Student: A histidine sits in a loop just past a helix of our target, a KTSC domain-containing protein from Burkholderiaceae. Its ring can both hydrogen-bond and lie against nonpolar side chains. How does an antibody Fv meet it?

The target sequence is: MQPYRNVAGNSGVTAFEILRDGIRVRFADGRTYLYTYRESGRTHVEQMKQRARAGRGLSSYISQTHVPYADKTDRRHD

The starting Fv is: VH: EVKLVESGGGLVKPGGSLKLSCTASGISLDGYEMSWVRQIPEKRLEWVASINFLGSIYYPDSVKGRFTISRDNVRNILYLQMSSLRSEDTALYYCARVGMKNYWGQGTLVTVSS VL: DIVMTQAAFSNPVTLGTSASISCRSTKSVLNQFGFIMLYWYLQKPGQSPQLLIYQASNRASGVPDRFSSSGSGTDFTLRISRVEAEDVGVYYCAQLLEYPGTFGGGTKLEIK

Folding the sequences together gives this model.
């Protein structure tokens, strides 16, 4: 994963990973969510990739548009 | 695959308290936007509590200070703690997921009567 | 709060014809990301509400294409082409732009 820049300084997102048909997003509590074209929608995934690369607006996009995730991995994988 | 089942409804006197439960299967509750929605039979639907993707909590003025939404991640249960109940709180209470895929339980009836 | 307004009854329709259900909001429900946060639900007799349309124009999974929605600003219309007996119920519009989310009063679809 690469670090999320958090340009505004107020996001709980810490890292992300761009995938061919998805994006993986890690939050400050260590949980990681997978968003895919199939489960989350292509438009949402591409919008999230843009915001992830920009380092701003990713968590507000997810919360305000109600993007569902495909899978969740917890922090037990140290 | 996702199934939501509400419980804990019943008859309670005005001024009383009641705790509703919503047991989820097929998904984890944390990380989803979840809501409690009530309906007076054959009348208007009303959102009465929401917890968004980031864990922020919202209430309408009609229940603010009296109702509390919470989540037990271990048991995968969403709760609605209701206090200072009034006759106008009498309704069928649904647990619901907000989003592109939408899930509702069958509801649990709360009756507030003398 | 954003108030959502619907007529309580639709004009009665004959099976196989089309129906329209209107909804009006007291303010725009467009979010900062360009999504219109308007939702349509159907509650069939004895059932929980089910989602038909999310974000103004998107059909939820499993909803037939005879359901469509249009509108802008504060005025929205759900259209049902080729109405079937199973479409009987109460149709609710809702906004999820501002918390608390709010529902319209519901419109009962009537069949002649």
């Amino acid at each position: 994963m690469q670090p999320y820049r958090n340009v505004a300084g107020n996001s709980g997102v810490t890292a992300f990973e761009i995938l061919r048909d998805g994006i993986r997003v890690r939050f400050a509590d260590g949980r990681t969510y997978l968003y895919t074209y199939r489960e989350s929608g292509r438009t949402h995934v591409e919008q999230m990739k843009q915001r992830a690369r920009a380092g701003r607006g990713l968590s507000s996009y997810i919360s305000q548009t109600h993007v569902p995730y495909a899978d969740k991995t917890d922090r037990r994988h140290d | 695959e996702v199934k939501l089942v509400e419980s804990g409804g019943g008859l309670v006197k005005p001024g009383g308290s009641l705790k509703l439960s919503c047991t989820a299967s097929g998904i984890s509750l944390d990380g989803y936007e979840m809501s409690w929605v009530r309906q007076i039979p054959e009348k208007r639907l009303e959102w009465v509590a929401s917890i968004n993707f980031l864990g922020s909590i919202y209430y309408p003025d009609s229940v603010k200070g009296r109702f509390t939404i919470s989540r037990d991640n271990v048991r995968n249960i969403l709760y609605l703690q209701m206090s200072s109940l009034r006759s106008e709180d009498t309704a069928l209470y649904y647990c619901a997921r907000v989003g592109m895929k939408n899930y509702w339980g069958q509801g649990t009836l709360v009756t507030v009567s003398s | 709060d954003i108030v959502m307004t619907q007529a309580a009854f639709s004009n009665p329709v004959t099976l196989g014809t089309s129906a329209s259900i209107s909804c009006r909001s007291t303010k725009s429900v467009l979010n900062q990301f360009g999504f219109i946060m308007l939702y349509w639900y159907l509650q069939k007799p004895g059932q929980s509400p089910q989602l038909l349309i999310y974000q103004a124009s998107n059909r939820a999974s499993g909803v037939p294409d005879r359901f469509s929605s249009s509108g802008s600003g504060t005025d929205f219309t759900l259209r049902i082409s080729r109405v079937e007996a199973e479409d009987v119920g109460v149709y609710y519009c809702a906004q999820l732009l501002e918390y608390p989310g709010t529902f319209g009063g519901g419109t009962k679809l009537e069949i002649k």

Tutor: That is H66, which VH E33 hydrogen-bonds and VH V98 rests against. Nearby, VL F33 and VL F35 cover a helical surface around Y61, while VH D30 pairs with R31 and K72. Numbering is sequential along each chain, and residues without VH or VL belong to the target. All structures and binding effects here are computational predictions rather than laboratory measurements.

Student: Is VH K101S better, worse or the same for binding, compared with the start?

Tutor: Worse, by prediction. In CDR-H3, the lysine forms a salt bridge with E39, whereas the short, neutral serine makes no lasting contact. New VL contacts with H44, T65 and H66 apparently do not compensate. The start remains the working design.

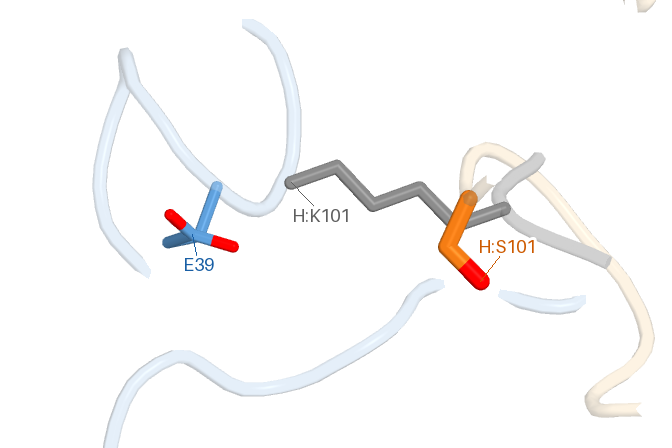
VH K101S beside target E39, with the old side chain gray, the new one orange and target residues blue. These views use one predicted model apiece and draw its polar contacts as dashes; the text counts only contacts that most of the models share.

Student: What would you expect from VH D30N + VH Y32L + VL F33D + VL Q55I?

Tutor: Expect much weaker binding, likely. No reliable pose emerges, so only the old contacts are known. The substitutions remove the charge pairing with R31 and K72, the ring against Y69, the ring among R51, S60, Y61 and Q64, and a hydrogen bond to the T65 backbone. Any of these could matter.

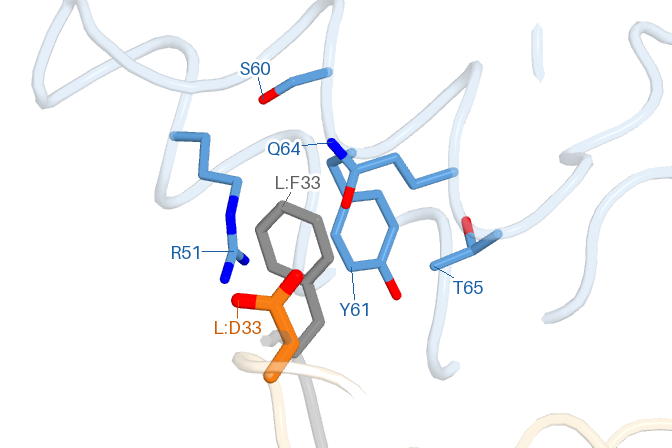
VL F33D, laid onto the earlier pose, with target R51, S60, Y61 and Q64.

Student: By your best estimate, does VH G31L strengthen, weaken or preserve binding?

Tutor: Weakens, by this estimate. This CDR-H1 glycine just grazes the target's Y33 and Y69, and with leucine the complex cannot be placed confidently. There may be no room for the side chain, or the loop may need glycine's flexibility.

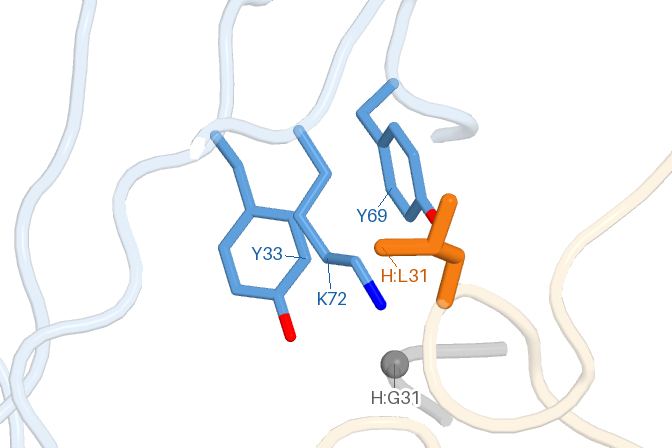
VH G31L, laid onto the earlier pose, with target Y33, Y69 and K72.

Student: Is VH S28N + VH G99S better, worse or the same?

Tutor: Better, in the prediction, and it becomes the working design. VH N28 gives up serine's hydrogen bond to K72 and only brushes that residue and Y69. In CDR-H3, however, VH S99 hydrogen-bonds the H66 backbone, where glycine hardly made contact, and VH K101 settles against P68. The new bond is a plausible cause, though the pair does not isolate it.

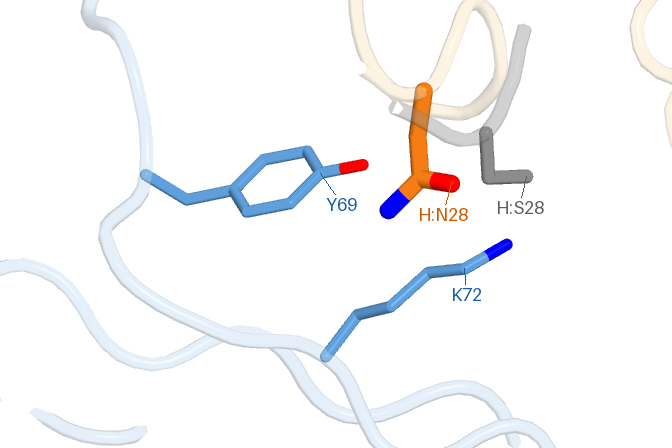
VH S28N with target Y69 and K72.

Student: What would you expect from VH F53N?

Tutor: Expect far weaker binding, probably. The CDR-H2 phenylalanine lies against F27, I62 and S63. Asparagine still touches I62 and hydrogen-bonds the backbones of I62 and V67, but VH D30 loses contact with the target's Y33 and VH V98 leaves H66. In this setting, polar bonds seem a poor trade for the ring.

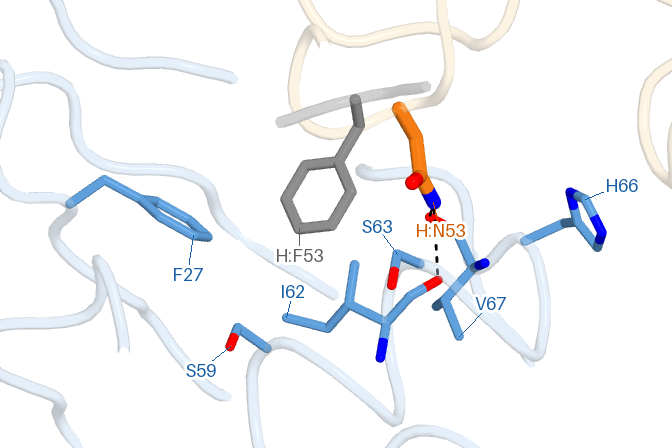
VH F53N with target F27, I62, S63 and V67.

Student: What is your estimate for VH N52M + VH F53N?

Tutor: It greatly weakens binding, by this estimate. VH position 52 makes no stable contact with either side chain, and VH N53 now makes none either. VL Y99 gains a hydrogen bond to H66, but VH S99 loses its own, and VH K101 leaves P68.

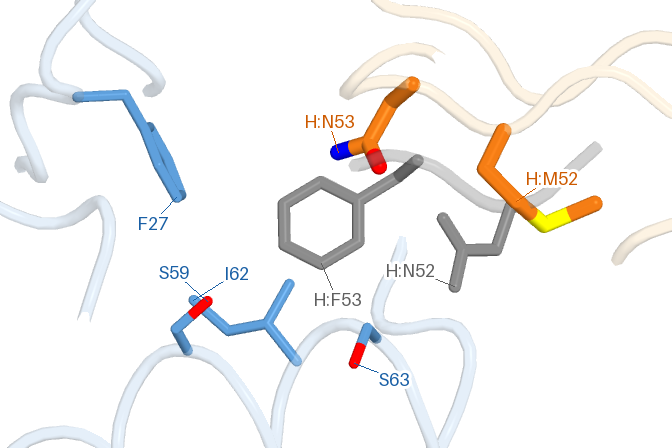
VH N52M + VH F53N with target F27, I62 and S63.

Student: Is VH N52M alone better, worse or the same?

Tutor: It is predicted to be worse. The methionine again stays clear of the target, so its effect looks indirect. The same VH S99 and VH K101 contacts disappear, although VL Y39 and VL Y99 both hydrogen-bond H66. The working design still carries only VH S28N + VH G99S.

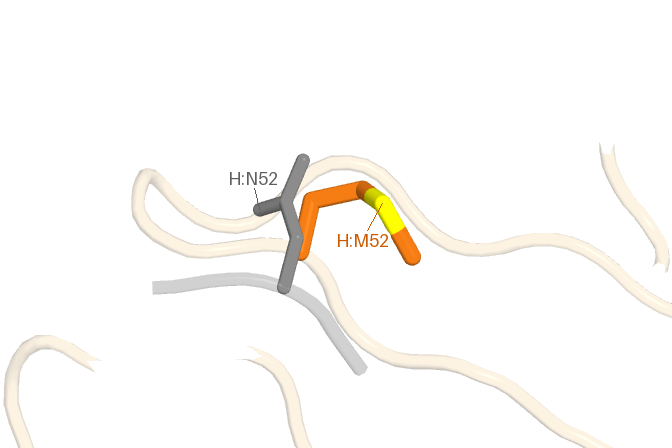
VH N52M, with no target residue close enough to be drawn.

Student: What would you expect from VH E33L + VH M34T + VH F53N + VH N102D?

Tutor: Expect stronger binding, probably, and this becomes the working design. VH L33 stays against H66 without glutamate's hydrogen bond, while VL Y39 and VL Y99 now bond to that histidine. VH N53 touches only S63, and VH positions 34 and 102 remain off the interface. Rearranging the partners of H66 may help, but no single substitution can take the credit. VH F53N, so costly alone, is tolerated in this combination.

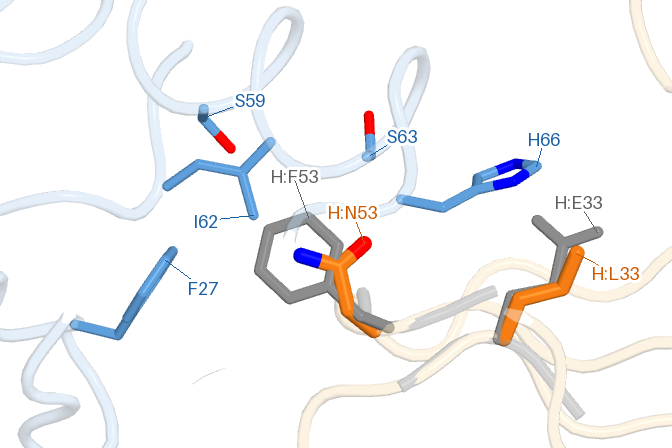
VH E33L + VH F53N with target F27, I62, S63 and H66.

Student: Does VH N28D + VH Y32H + VH L33Y + VH N53F strengthen, weaken or preserve binding?

Tutor: Weakens, by this estimate. Phenylalanine regains F27 and I62, and VH D28 remains only marginally near K72. VH H32 still lies against P68 and Y69 but lacks tyrosine's hydrogen bond to the Y69 backbone. VH Y33 contacts H66, while VL Y39 loses its bond there. Those losses may outweigh the restored ring.

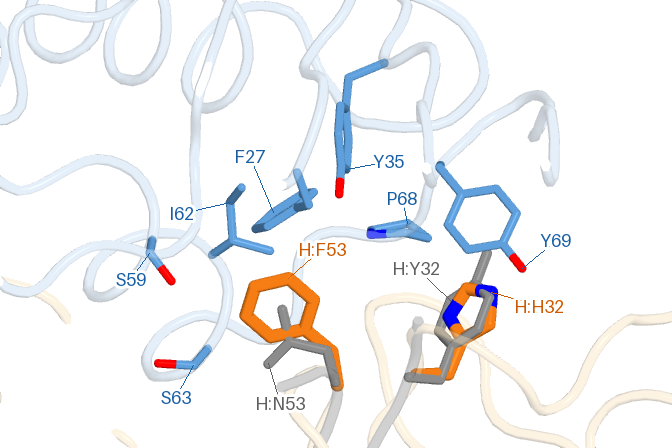
VH Y32H + VH N53F with target F27, I62, P68 and Y69.

Student: Is VH I57T better, worse or the same?

Tutor: Better, as modelled, so it joins the working design. Neither side chain at this CDR-H2 position holds a contact with the target, and VH L54 even slips away from S63. The contacts do not explain the gain.

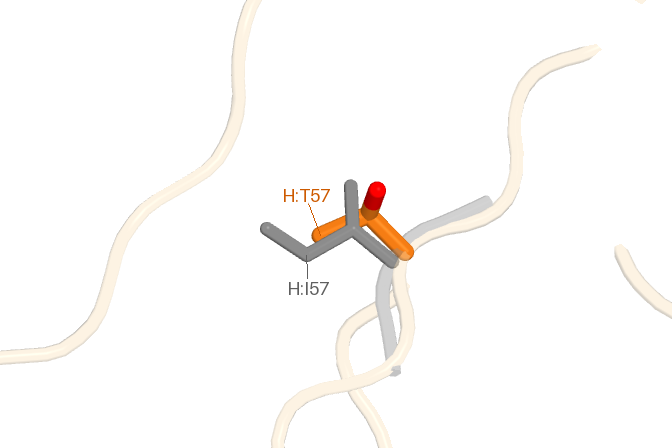
VH I57T, with no target residue close enough to be drawn.

Student: What would you expect from VH N28E + VH N52M?

Tutor: Expect stronger binding, likely, and both enter the working design. Glutamate lies along K72 and forms a salt bridge, where asparagine only grazed it. It is longer than the aspartate tried earlier, so reach may matter alongside charge. VH M52 skims S63, as its predecessor did. The bridge is the likelier explanation, though the substitutions are not separated in this background.

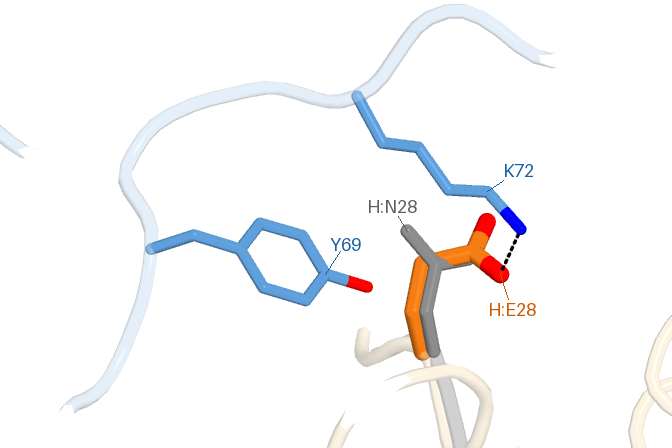
VH N28E with target Y69 and K72.

Student: What is your estimate for VH L54Q + VL Y99F?

Tutor: It weakens binding, by this estimate. Glutamine keeps the contact with F27 but offers that ring a more polar partner than leucine. In CDR-L3, phenylalanine stays against H66 yet has no hydroxyl to bond with it. VL Y39 and VL L96 lose their H66 contacts too. Either substitution could be responsible.

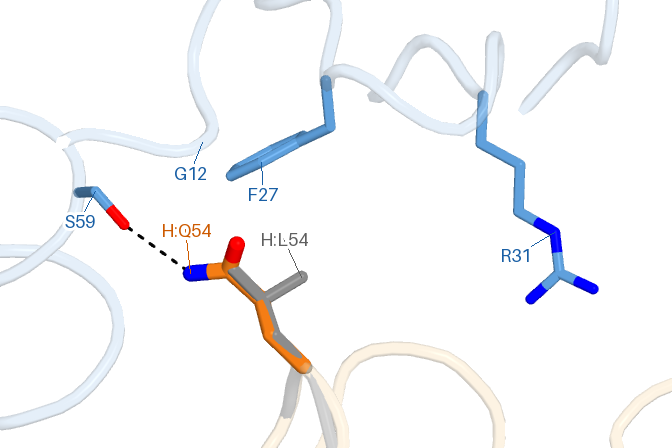
VH L54Q with target F27, R31 and S59.

Student: Is VH V98E + VL L96H better, worse or the same?

Tutor: Worse, by prediction. VH position 98 remains at the fringe of H66, and VL H96 touches it as leucine did. The contacts reveal little, though placing a charge and a polar ring in these close quarters may cost favorable contact with water.

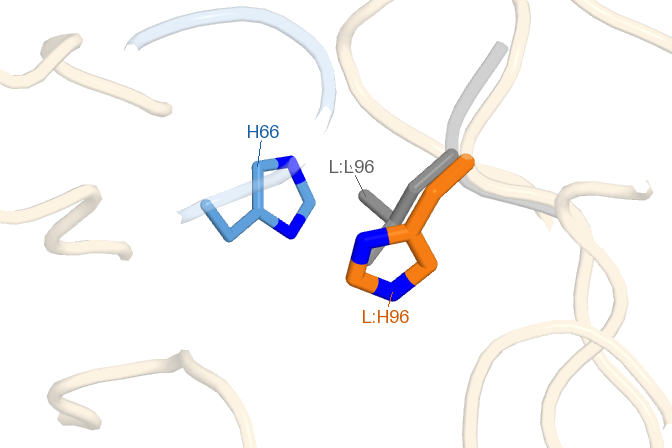
VL L96H with target H66.

Student: What would you expect from VH L33Q + VL Q32H?

Tutor: Expect much weaker binding, probably. VH Q33 trades leucine's nonpolar contact with H66 for a hydrogen bond, while in CDR-L1, VL H32 loses glutamine's bond to Q64 and scarcely reaches it. The blame cannot be divided, but a new bond to H66 is evidently no guarantee of improvement.

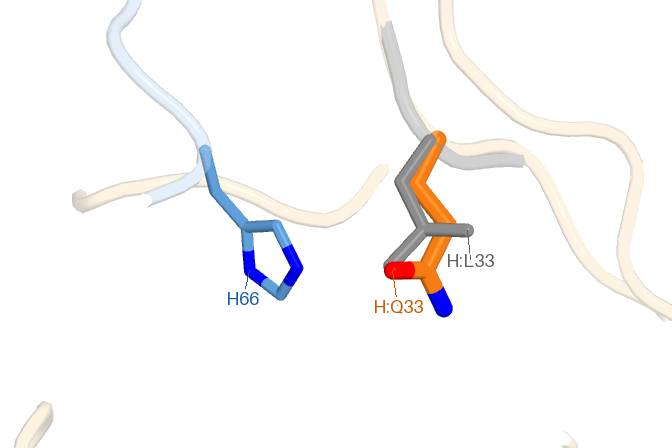
VH L33Q with target H66.

Student: Does VH Y32W + VL Y99T strengthen, weaken or preserve binding?

Tutor: It weakens it greatly, by this estimate. Tryptophan keeps contact with P68 and Y69, and still hydrogen-bonds Y69, though no longer through that residue's backbone. Threonine, much shorter than tyrosine, loses H66 altogether, and the bonds from VH S99 and VL Y39 also vanish. I suspect the loosened hold on H66, without ruling out tryptophan's bulk.

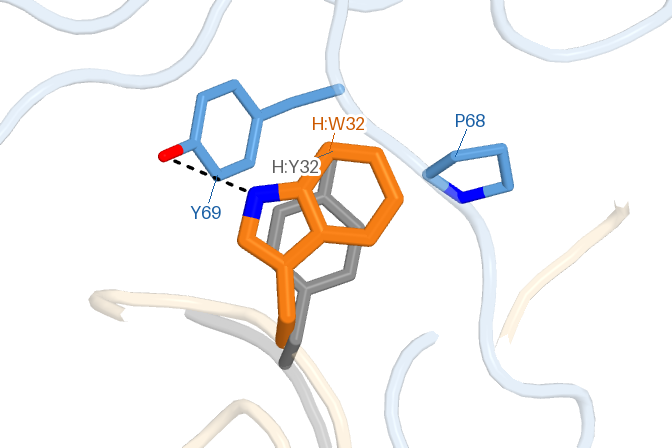
VH Y32W with target P68 and Y69.

Student: Is VH L33I + VL Q55K + VL L96Q + VL Y99D better, worse or the same?

Tutor: It is predicted to be far worse, with no trustworthy pose. In the working design, VL Q55 bonds to the T65 backbone, and VH L33, VL L96 and VL Y99 flank H66. Reshaping those surroundings while adding charges probably disturbs the center of the site.

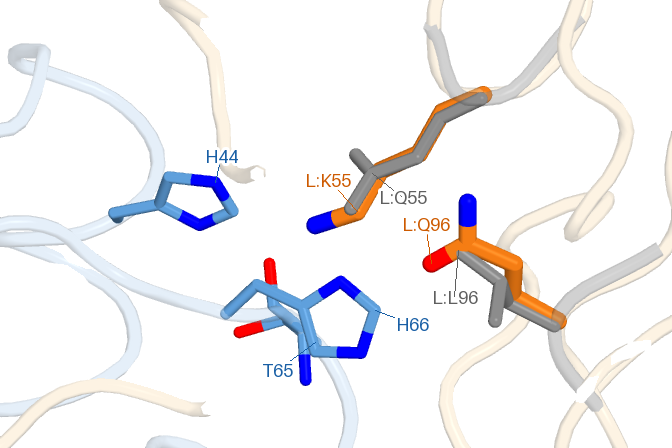
VL Q55K + VL L96Q, laid onto the earlier pose, with target H44, T65 and H66.

Student: What would you expect from VH S99T + VL L96R?

Tutor: Expect weaker binding, likely. Threonine touches H66 but loses serine's backbone hydrogen bond, perhaps because its methyl group turns the hydroxyl away. Arginine keeps leucine's contact with H66 while bringing a bulky positive group beside it. Both are possible causes.

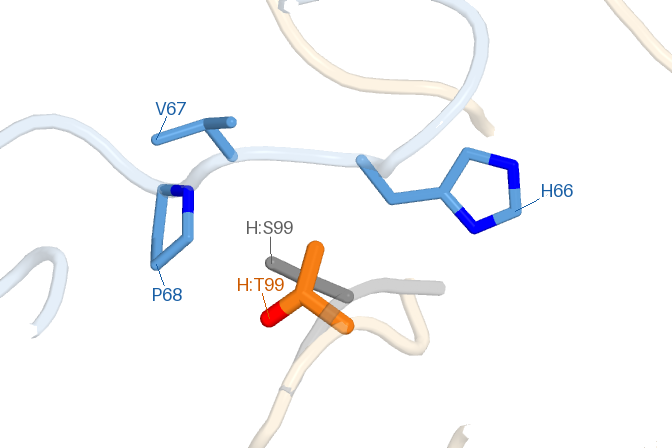
VH S99T with target H66, V67 and P68.

Student: And your estimate for VH S99G?

Tutor: Weakens, by this estimate. Glycine has no hydroxyl for the H66 backbone and is left just brushing that residue, while VH D30 fits less closely against R31. This lone reversal supports the idea that serine contributes through its hydrogen bond.

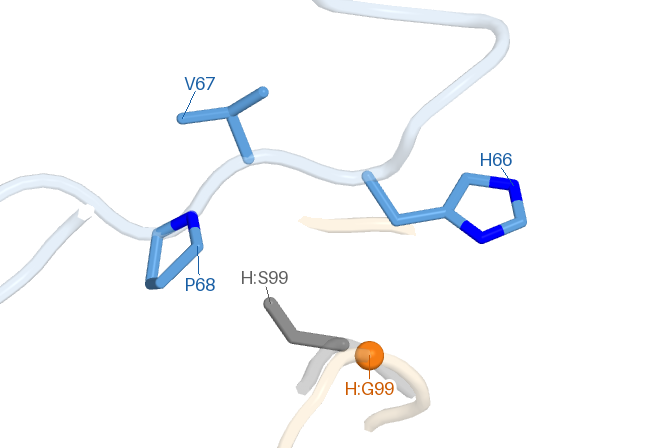
VH S99G with target H66, V67 and P68.

Student: Which design is best overall?

Tutor: The working design reached with VH N28E + VH N52M. Relative to the start, it carries S28E + E33L + M34T + N52M + F53N + I57T + G99S + N102D, all in VH. It is predicted to bind far better, with a confidently modelled interface.

Its sequence is: VH: EVKLVESGGGLVKPGGSLKLSCTASGIELDGYLTSWVRQIPEKRLEWVASIMNLGSTYYPDSVKGRFTISRDNVRNILYLQMSSLRSEDTALYYCARVSMKDYWGQGTLVTVSS VL: DIVMTQAAFSNPVTLGTSASISCRSTKSVLNQFGFIMLYWYLQKPGQSPQLLIYQASNRASGVPDRFSSSGSGTDFTLRISRVEAEDVGVYYCAQLLEYPGTFGGGTKLEIK

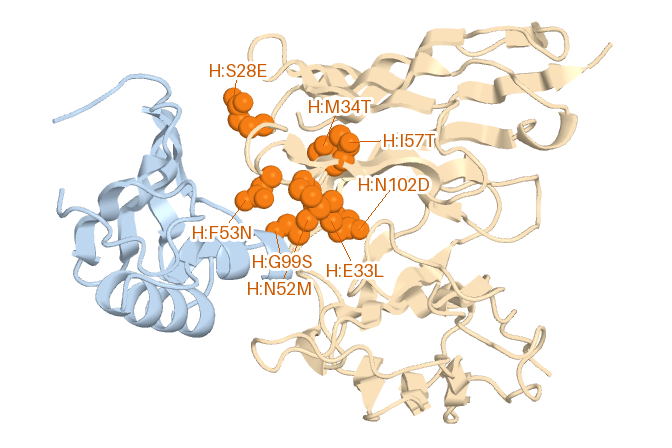
The whole final complex, with the target pale blue, the binder pale orange and side chains differing from the start as orange spheres.

Student: So what does this target want from a binder?

Tutor: The predictions favor enclosing H66 with leucines at VH 33 and VL 96, tyrosine hydroxyls at VL 39 and VL 99, and a small serine at VH 99 for its backbone. They favor acidic VH E28 and VH D30 facing the basic K72 and R31 patch. VL F33 and VL F35 cover the helical surface, VH Y32 and VH M100 meet P68, and VH L54 meets F27, while VL Q32 and VL Q55 hydrogen-bond Q64 and the T65 backbone. Most of these preferences come from grouped substitutions or retained contacts, so they remain tentative.

The predictions disfavor leucine in place of VH G31, serine in place of VH K101 or glycine in place of VH S99, as well as combinations that add charge beside H66 or strip the hydroxyl from VL Y99. At VH 52 and VH 53, they favor no fixed answer, since substitutions that hurt alone appear in improved designs once other residues change.